The target is the REDY-like protein HapK, from Pseudomonadota.

Target sequence: MARQVLLLTYTPRSDVDLDAYHSWLREVDNPFFNGRPAVHRYVNYRVTGAVLGSERFTHFDLLEIEGSGGAGAVFGDPEIARFARDWVRLWGADPDPDSPDQSVNYHVLECEAVAWPVR

Starting binder sequence: SSEAIRRMISFLRGAIEALRSRSSSAETRKFIRVLERILAVLEENPDGDAGEVAEQQLEILEGEDFDEDDSFIARQILRYVRSQLRRSR

Every structure and outcome here is a computed prediction, and none comes from a binding measurement.

## Variant 1: Ala18 to Phe

The starting binder is our first working design. Its Ala18, in helix 1, rests against the target's Ala73, Gly76 and Asp77. What consequence does mutating Ala18 to Phe have for binding?

Result: Predicted binding becomes weaker. The variant cannot be placed reliably on the target. The helix approaches closely here, probably leaving room for a methyl group but not a ring. Ala18 stays.

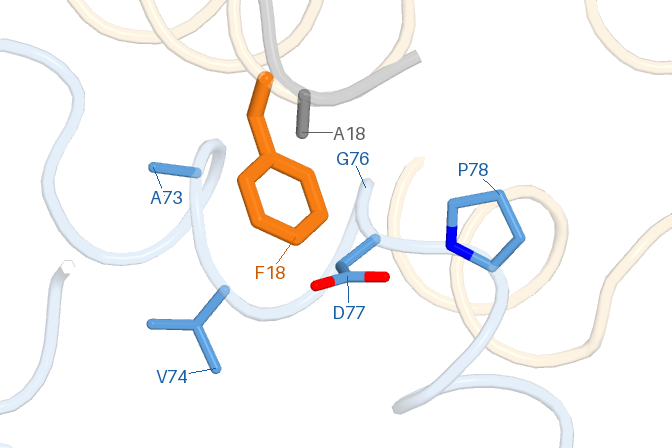
Ala18 to Phe, overlaid on the earlier pose near the target's Ala73, Gly76 and Asp77, with the old side chain gray, the new one orange and target residues blue. These views use one predicted model apiece and draw its polar contacts as dashes; the description keeps to bonds found in a majority of the models.

## Variant 2: Arg7 to Tyr

Arg7, also in binder helix 1, forms a salt bridge with Glu112 on a target strand. What would you expect from mutating Arg7 to Tyr?

Result: Expect weaker binding, likely. No trustworthy complex emerges. Tyrosine has no positive charge to offer the glutamate, which may leave this end of the helix unanchored. The working design keeps Arg7.

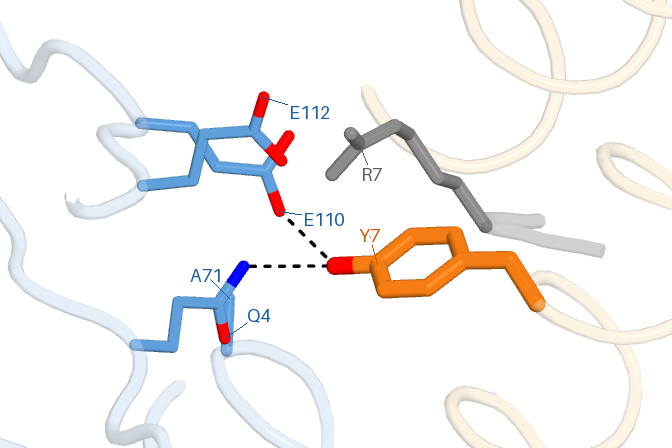
Arg7 to Tyr, with the target's Ala71, Glu110 and Glu112.

## Variant 3: Arg22 to Ala

Farther along helix 1, the binder's Arg22 lies against the target's Pro78 and pairs with its Glu79. What happens to binding when Arg22 is mutated to Ala?

Result: Binding probably improves. Ala22 still touches Pro78, but the salt bridge is gone, as is a hydrogen bond from the binder's Ser10 to the backbone of the target's Ser68. These losses do not explain the gain, though an exposed salt bridge may barely repay the cost of immobilizing a flexible arginine. Ala22 joins the working design.

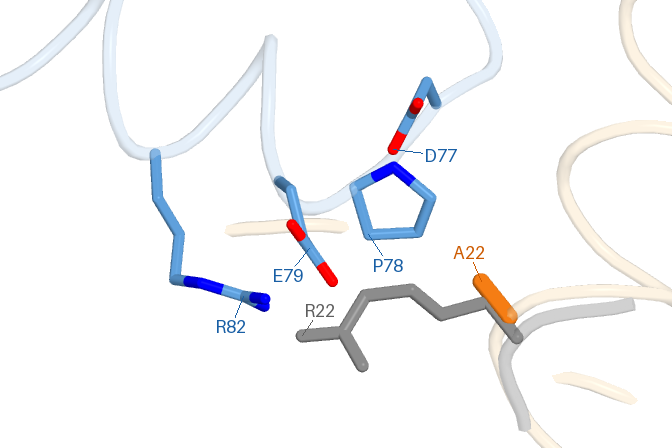
Arg22 to Ala, beside the target's Pro78 and Glu79.

## Variant 4: Phe11 to Tyr, Arg79 to Ser, Gln84 to Asn

The binder's Phe11, in helix 1, covers the target's Ala71 and Gly72. In helix 4, Arg79 grazes the target's Ser99 and Gln102, and Gln84 just reaches its Glu110. Does mutating Phe11 to Tyr, Arg79 to Ser and Gln84 to Asn strengthen binding?

Result: No, predicted binding gets much weaker, and the binder's placement becomes uncertain. Tyrosine may push a hydroxyl into a snug nonpolar contact, while the two shorter side chains may fall short of their partners. The effects cannot be separated, and none of the three is kept.

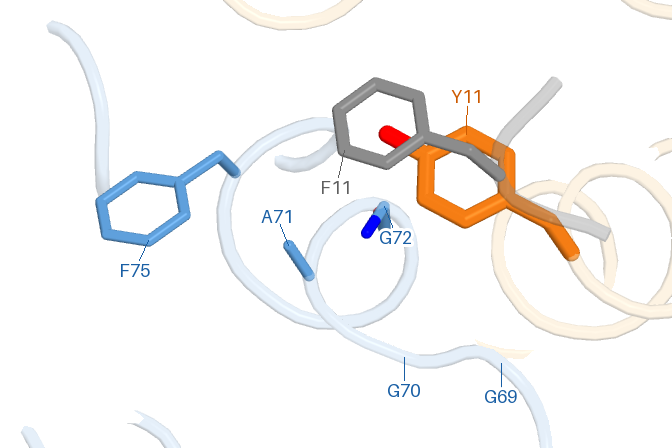
Phe11 to Tyr, with the target's Ala71, Gly72 and Phe75.

## Variant 5: Leu19 to Val, Ala22 to Tyr, Phe72 to Trp

The binder's Leu19 and Ala22 both touch the target's Pro78. Its Phe72, in helix 4, sits against the target's Ala81, Ala84, Arg85 and Asp101. What consequence does mutating Leu19 to Val, Ala22 to Tyr and Phe72 to Trp have?

Result: Predicted binding becomes much stronger. Val19 settles against the target's Gly76, with a hydrogen bond between their backbones. Tyr22 lies over the target's Asp77 and Pro78 and hydrogen bonds to Arg36 and Asp77. Trp72 exchanges Asp101 for the target's Phe75. The binder's Ile73 also moves from Pro78 to Phe75, and its Ala18 leaves Asp77.

A smaller residue at 19 may let the helix nestle closer while the larger rings cover more surface, but no single mutation can be credited. All three are carried forward.

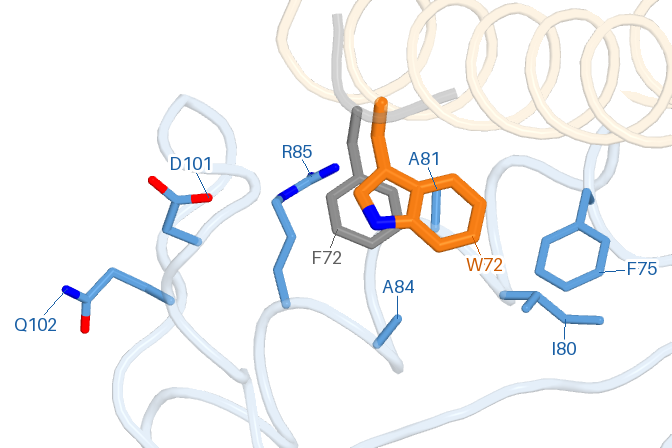
Phe72 to Trp, among the target's Phe75, Ala81, Ala84, Arg85 and Asp101.

## Variant 6: Gln76 to Ser

Gln76, in binder helix 4, now leans on the target's Phe75. What would you expect from mutating Gln76 to Ser?

Result: Expect much weaker binding. The model finds no convincing arrangement for the pair. Although glutamine is polar, its methylene groups can cover part of an aromatic ring, and serine is probably too short to do so. Gln76 stays.

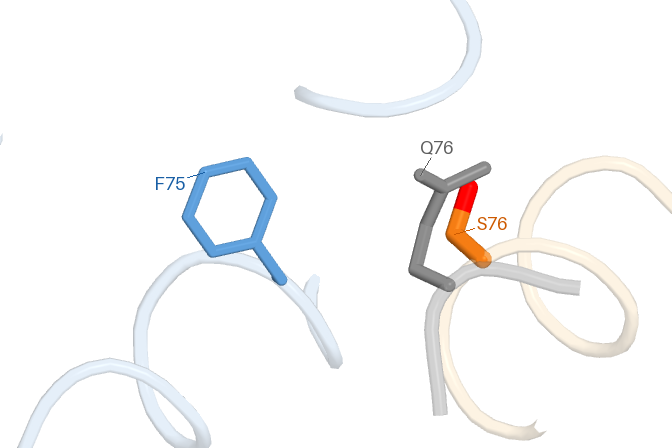
Gln76 to Ser, next to the target's Phe75.

## Variant 7: Val41 to Ile

Val41 sits in binder helix 2 and makes no consistent contact with the target. What happens to binding when Val41 is mutated to Ile?

Result: Binding probably improves. Ile41 does not engage the target either. Elsewhere, the binder's Ile73 regains the target's Pro78, while Tyr22 loses its hydrogen bond to the target's Arg36 and Glu68 fits less closely against the target's Arg85. The effect seems indirect: the extra carbon may adjust how the binder's helices fit together. Ile41 enters the working design.

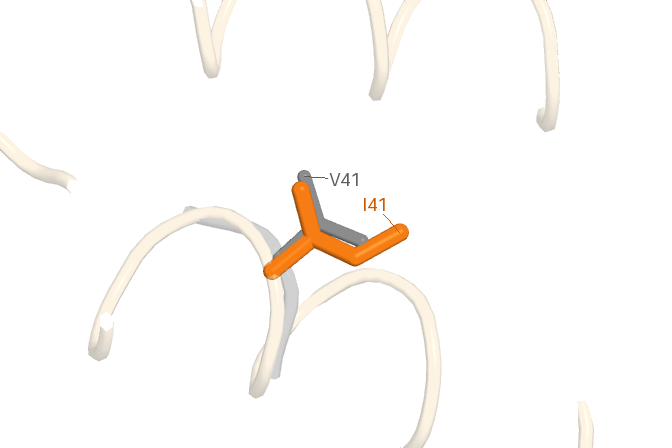
Val41 to Ile, with no target residue close enough to be drawn.

## Variant 8: Gln76 to Ser, with Ile41 present

In the updated working design, Gln76 still rests on the target's Phe75. Does mutating Gln76 to Ser strengthen binding in this setting?

Result: No, predicted binding again gets much weaker. Ser76 has no lasting hold on the target, and the binder moves. Its Tyr22 loses the hydrogen bond to the target's Asp77, and its Ile73 leaves Pro78. Seeing this in both backgrounds supports the idea that position 76 needs enough length to reach Phe75. The glutamine is retained.

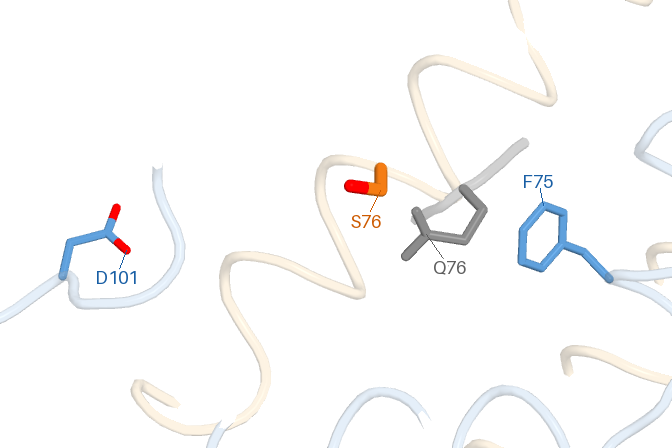
Gln76 to Ser, with the target's Phe75 and Asp101.

## Variant 9: Asp69 to Thr

Asp69, in binder helix 4, nestles against the target's Pro78 and Arg82 and forms salt bridges with Arg82 and Arg85. What consequence does mutating Asp69 to Thr have?

Result: Predicted binding becomes much weaker, with no dependable placement of the binder. Threonine is similar in size but neutral, so the likely cause is the loss of a negative charge beside the target's arginines. Asp69 stays.

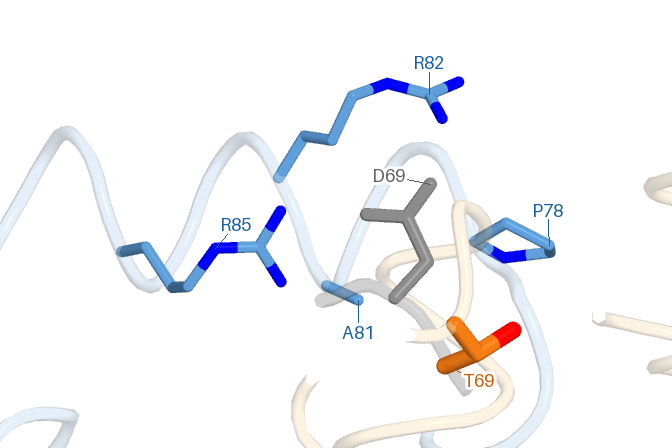
Asp69 to Thr, overlaid on the earlier pose with the target's Pro78, Ala81, Arg82 and Arg85.

## Variant 10: Ser10 to Glu, Tyr22 to Arg, Asp70 to Tyr

The binder's Ser10 (helix 1) and Asp70 (helix 4) have no regular target partners. Its Tyr22 covers the target's Asp77 and Pro78 and hydrogen bonds to Asp77. What would you expect from mutating Ser10 to Glu, Tyr22 to Arg and Asp70 to Tyr?

Result: Expect roughly unchanged binding. Glu10 brushes the target's Gly69, Tyr70 brushes its Pro78, and the binder's Asp69 picks up the target's Ala81. Arg22 touches the target's Pro37 and Pro78 and forms a salt bridge with Asp77, but also comes near the like charge of Arg36. Gains and penalties may cancel. The working design is unchanged.

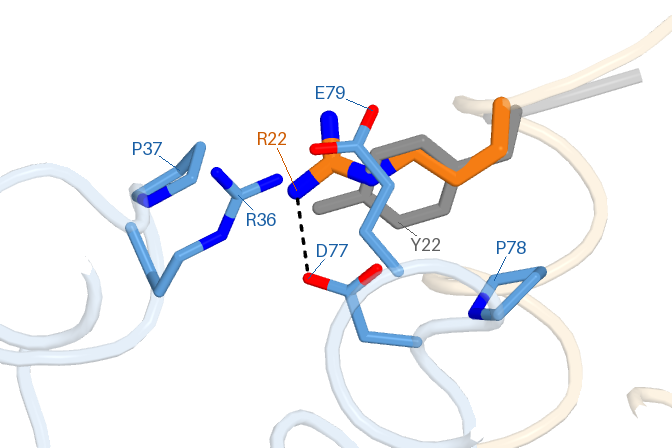
Tyr22 to Arg, near the target's Arg36, Pro37, Asp77 and Pro78.

## Variant 11: Arg7 to His

The binder's Arg7 still pairs with the target's Glu112. What happens to binding when Arg7 is mutated to His?

Result: Binding probably deteriorates sharply. His7 keeps no stable contact with the target, and the binder's Ile73 slips off Pro78. Histidine is shorter than arginine and mostly uncharged at neutral pH. Together with the tyrosine variant, this suggests that the position needs both reach and positive charge. Arg7 remains.

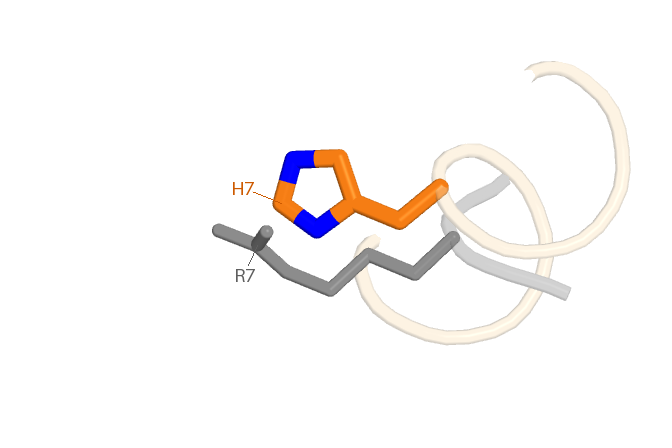
Arg7 to His, with the old binder overlaid on the new pose and no target residue close enough to be drawn.

## Variant 12: Phe11 to Asn

The binder's Phe11 now contacts the target's Ala71, Gly72 and Phe75. Does mutating Phe11 to Asn strengthen binding?

Result: No, predicted binding gets much weaker, and the complex can no longer be modelled with confidence. Alanine and glycine offer a flat surface suited to a nonpolar ring, which a small polar amide probably cannot cover. The earlier Tyr11 variant also added polarity here, though alongside other mutations. Phe11 is kept.

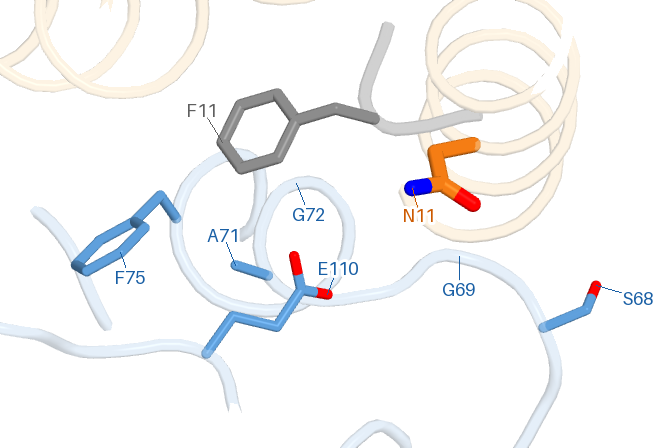
Phe11 to Asn, with the target's Ala71, Gly72 and Phe75.

## Variant 13: Glu68 to Asp

Glu68, in binder helix 4, holds the target's Arg85 through a salt bridge and a backbone hydrogen bond. What consequence does mutating Glu68 to Asp have?

Result: Predicted binding becomes much weaker. The backbone hydrogen bond survives, but the salt bridge does not. Aspartate has the same charge on a side chain one carbon shorter, apparently too short to pair with the arginine. Glu68 stays.

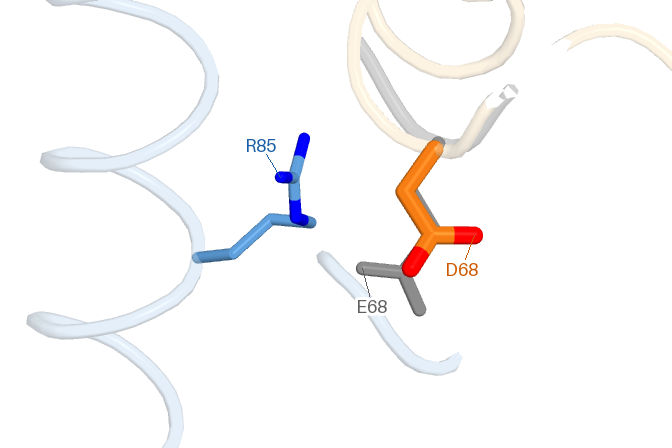
Glu68 to Asp, beside the target's Arg85.

## Variant 14: Asp70 to Tyr

The binder's Asp70 has no persistent contact with the target. What would you expect from mutating Asp70 to Tyr on its own?

Result: Expect stronger binding, probably. Tyr70 lies against the target's Pro78, and the binder's Asp69 gains Ala81. The binder's Tyr22 trades the target's Asp77 for Glu79, and Val19 loses its backbone hydrogen bond to the target's Gly76.

Aromatic rings stack well on proline, which plausibly explains the gain. In variant 10, the accompanying mutations may have masked this benefit. Tyr70 joins the working design.

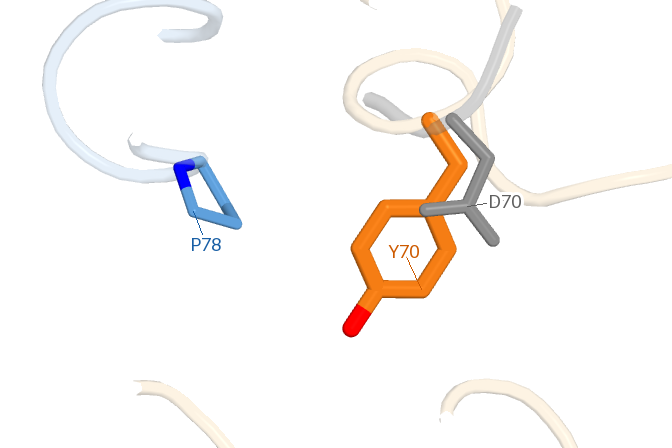
Asp70 to Tyr, next to the target's Pro78.

## Variant 15: Ala15 to Leu

Ala15, in binder helix 1, sits against the target's Gly72, with a hydrogen bond between their backbones. What happens to binding when Ala15 is mutated to Leu?

Result: Binding probably deteriorates. Leu15 touches the target's Gly72, Phe75 and Gly76, but the bond between backbones disappears. The binder's Ile73 loses the target's Phe75 and its Asp69 loses Ala81, although Glu68 gains a backbone hydrogen bond to Arg85. The bulkier side chain seems to wedge the helices apart. Ala15 is retained.

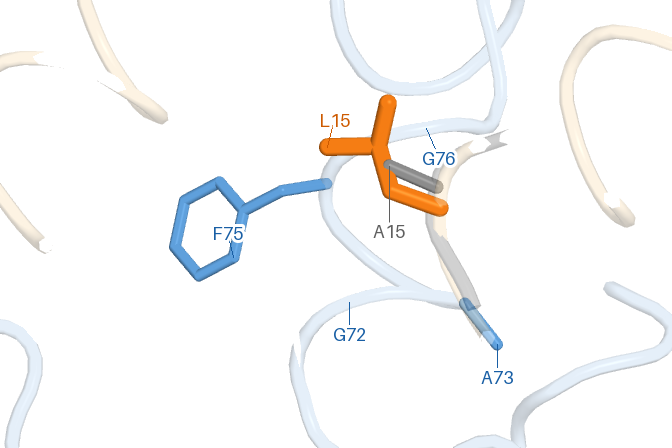
Ala15 to Leu, with the target's Gly72, Ala73, Phe75 and Gly76.

## Variant 16: Asp69 to His

The binder's Asp69 now touches the target's Pro78, Ala81 and Arg82, and forms salt bridges with Arg82 and Arg85. Does mutating Asp69 to His strengthen binding?

Result: No, predicted binding gets weaker. His69 keeps only Pro78, and the neighboring Tyr70 loses its own contact with that proline. As with threonine, removing the negative charge probably leaves the target's arginines less well matched. Asp69 stays.

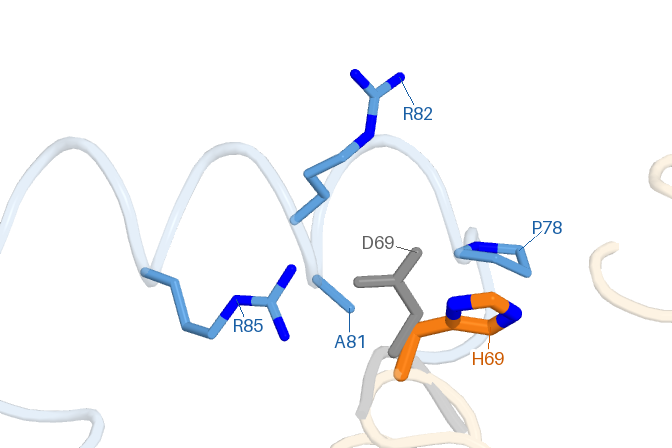
Asp69 to His, with the target's Pro78, Ala81, Arg82 and Arg85.

## The best design and what HapK wants

The best design is variant 14, which is predicted to bind much more strongly than the starting binder and has a confidently modelled interface. Relative to the start, it carries Leu19 to Val, Arg22 to Tyr, Val41 to Ile, Asp70 to Tyr and Phe72 to Trp.

Final binder sequence: SSEAIRRMISFLRGAIEAVRSYSSSAETRKFIRVLERILAILEENPDGDAGEVAEQQLEILEGEDFDEDYSWIARQILRYVRSQLRRSR

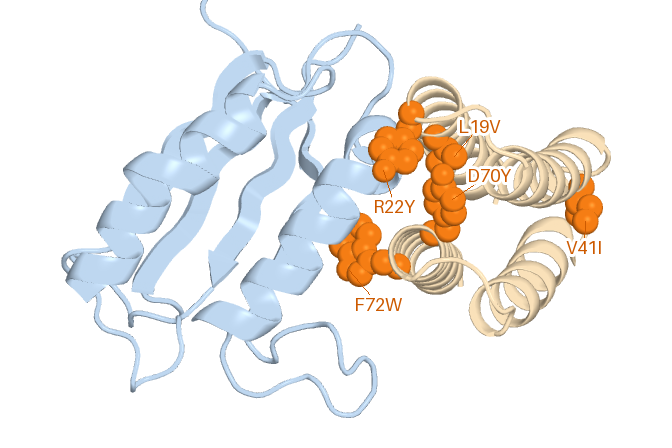
The final complex, with the target pale blue, the binder pale orange and side chains that differ from the start as orange spheres.

The predictions favor a binder whose helices 1 and 4 fit closely over the target's surface from Ala71 to Arg85. Facing the target's Gly72, Ala73 and Gly76, they favor small side chains such as Ala15 and Ala18. Around the target's Phe75, they favor coverage by Phe11, Trp72, Ile73 and the long side chain of Gln76. The target's Pro78 accommodates Tyr22 and Tyr70, with Tyr22 also hydrogen bonding to Arg82. Val19, Tyr22 and Trp72 are supported as a group, while Ile41 appears to help from within the binder.

Around this patch, the predictions favor opposite charges that can reach their partners: Arg7 for the target's Glu112, Glu68 for Arg85, and Asp69 for Arg82 and Arg85. The binder's Arg75, Arg79 and Tyr80 meet the target's Asp101, Ser99 and Glu110 respectively, but their individual worth is untested, and a salt bridge from position 22 appears dispensable.

On these predictions, avoid bulk at binder positions 15 and 18, a small polar residue at 11, loss of charge at 7 or 69, and shorter side chains at 68 or 76.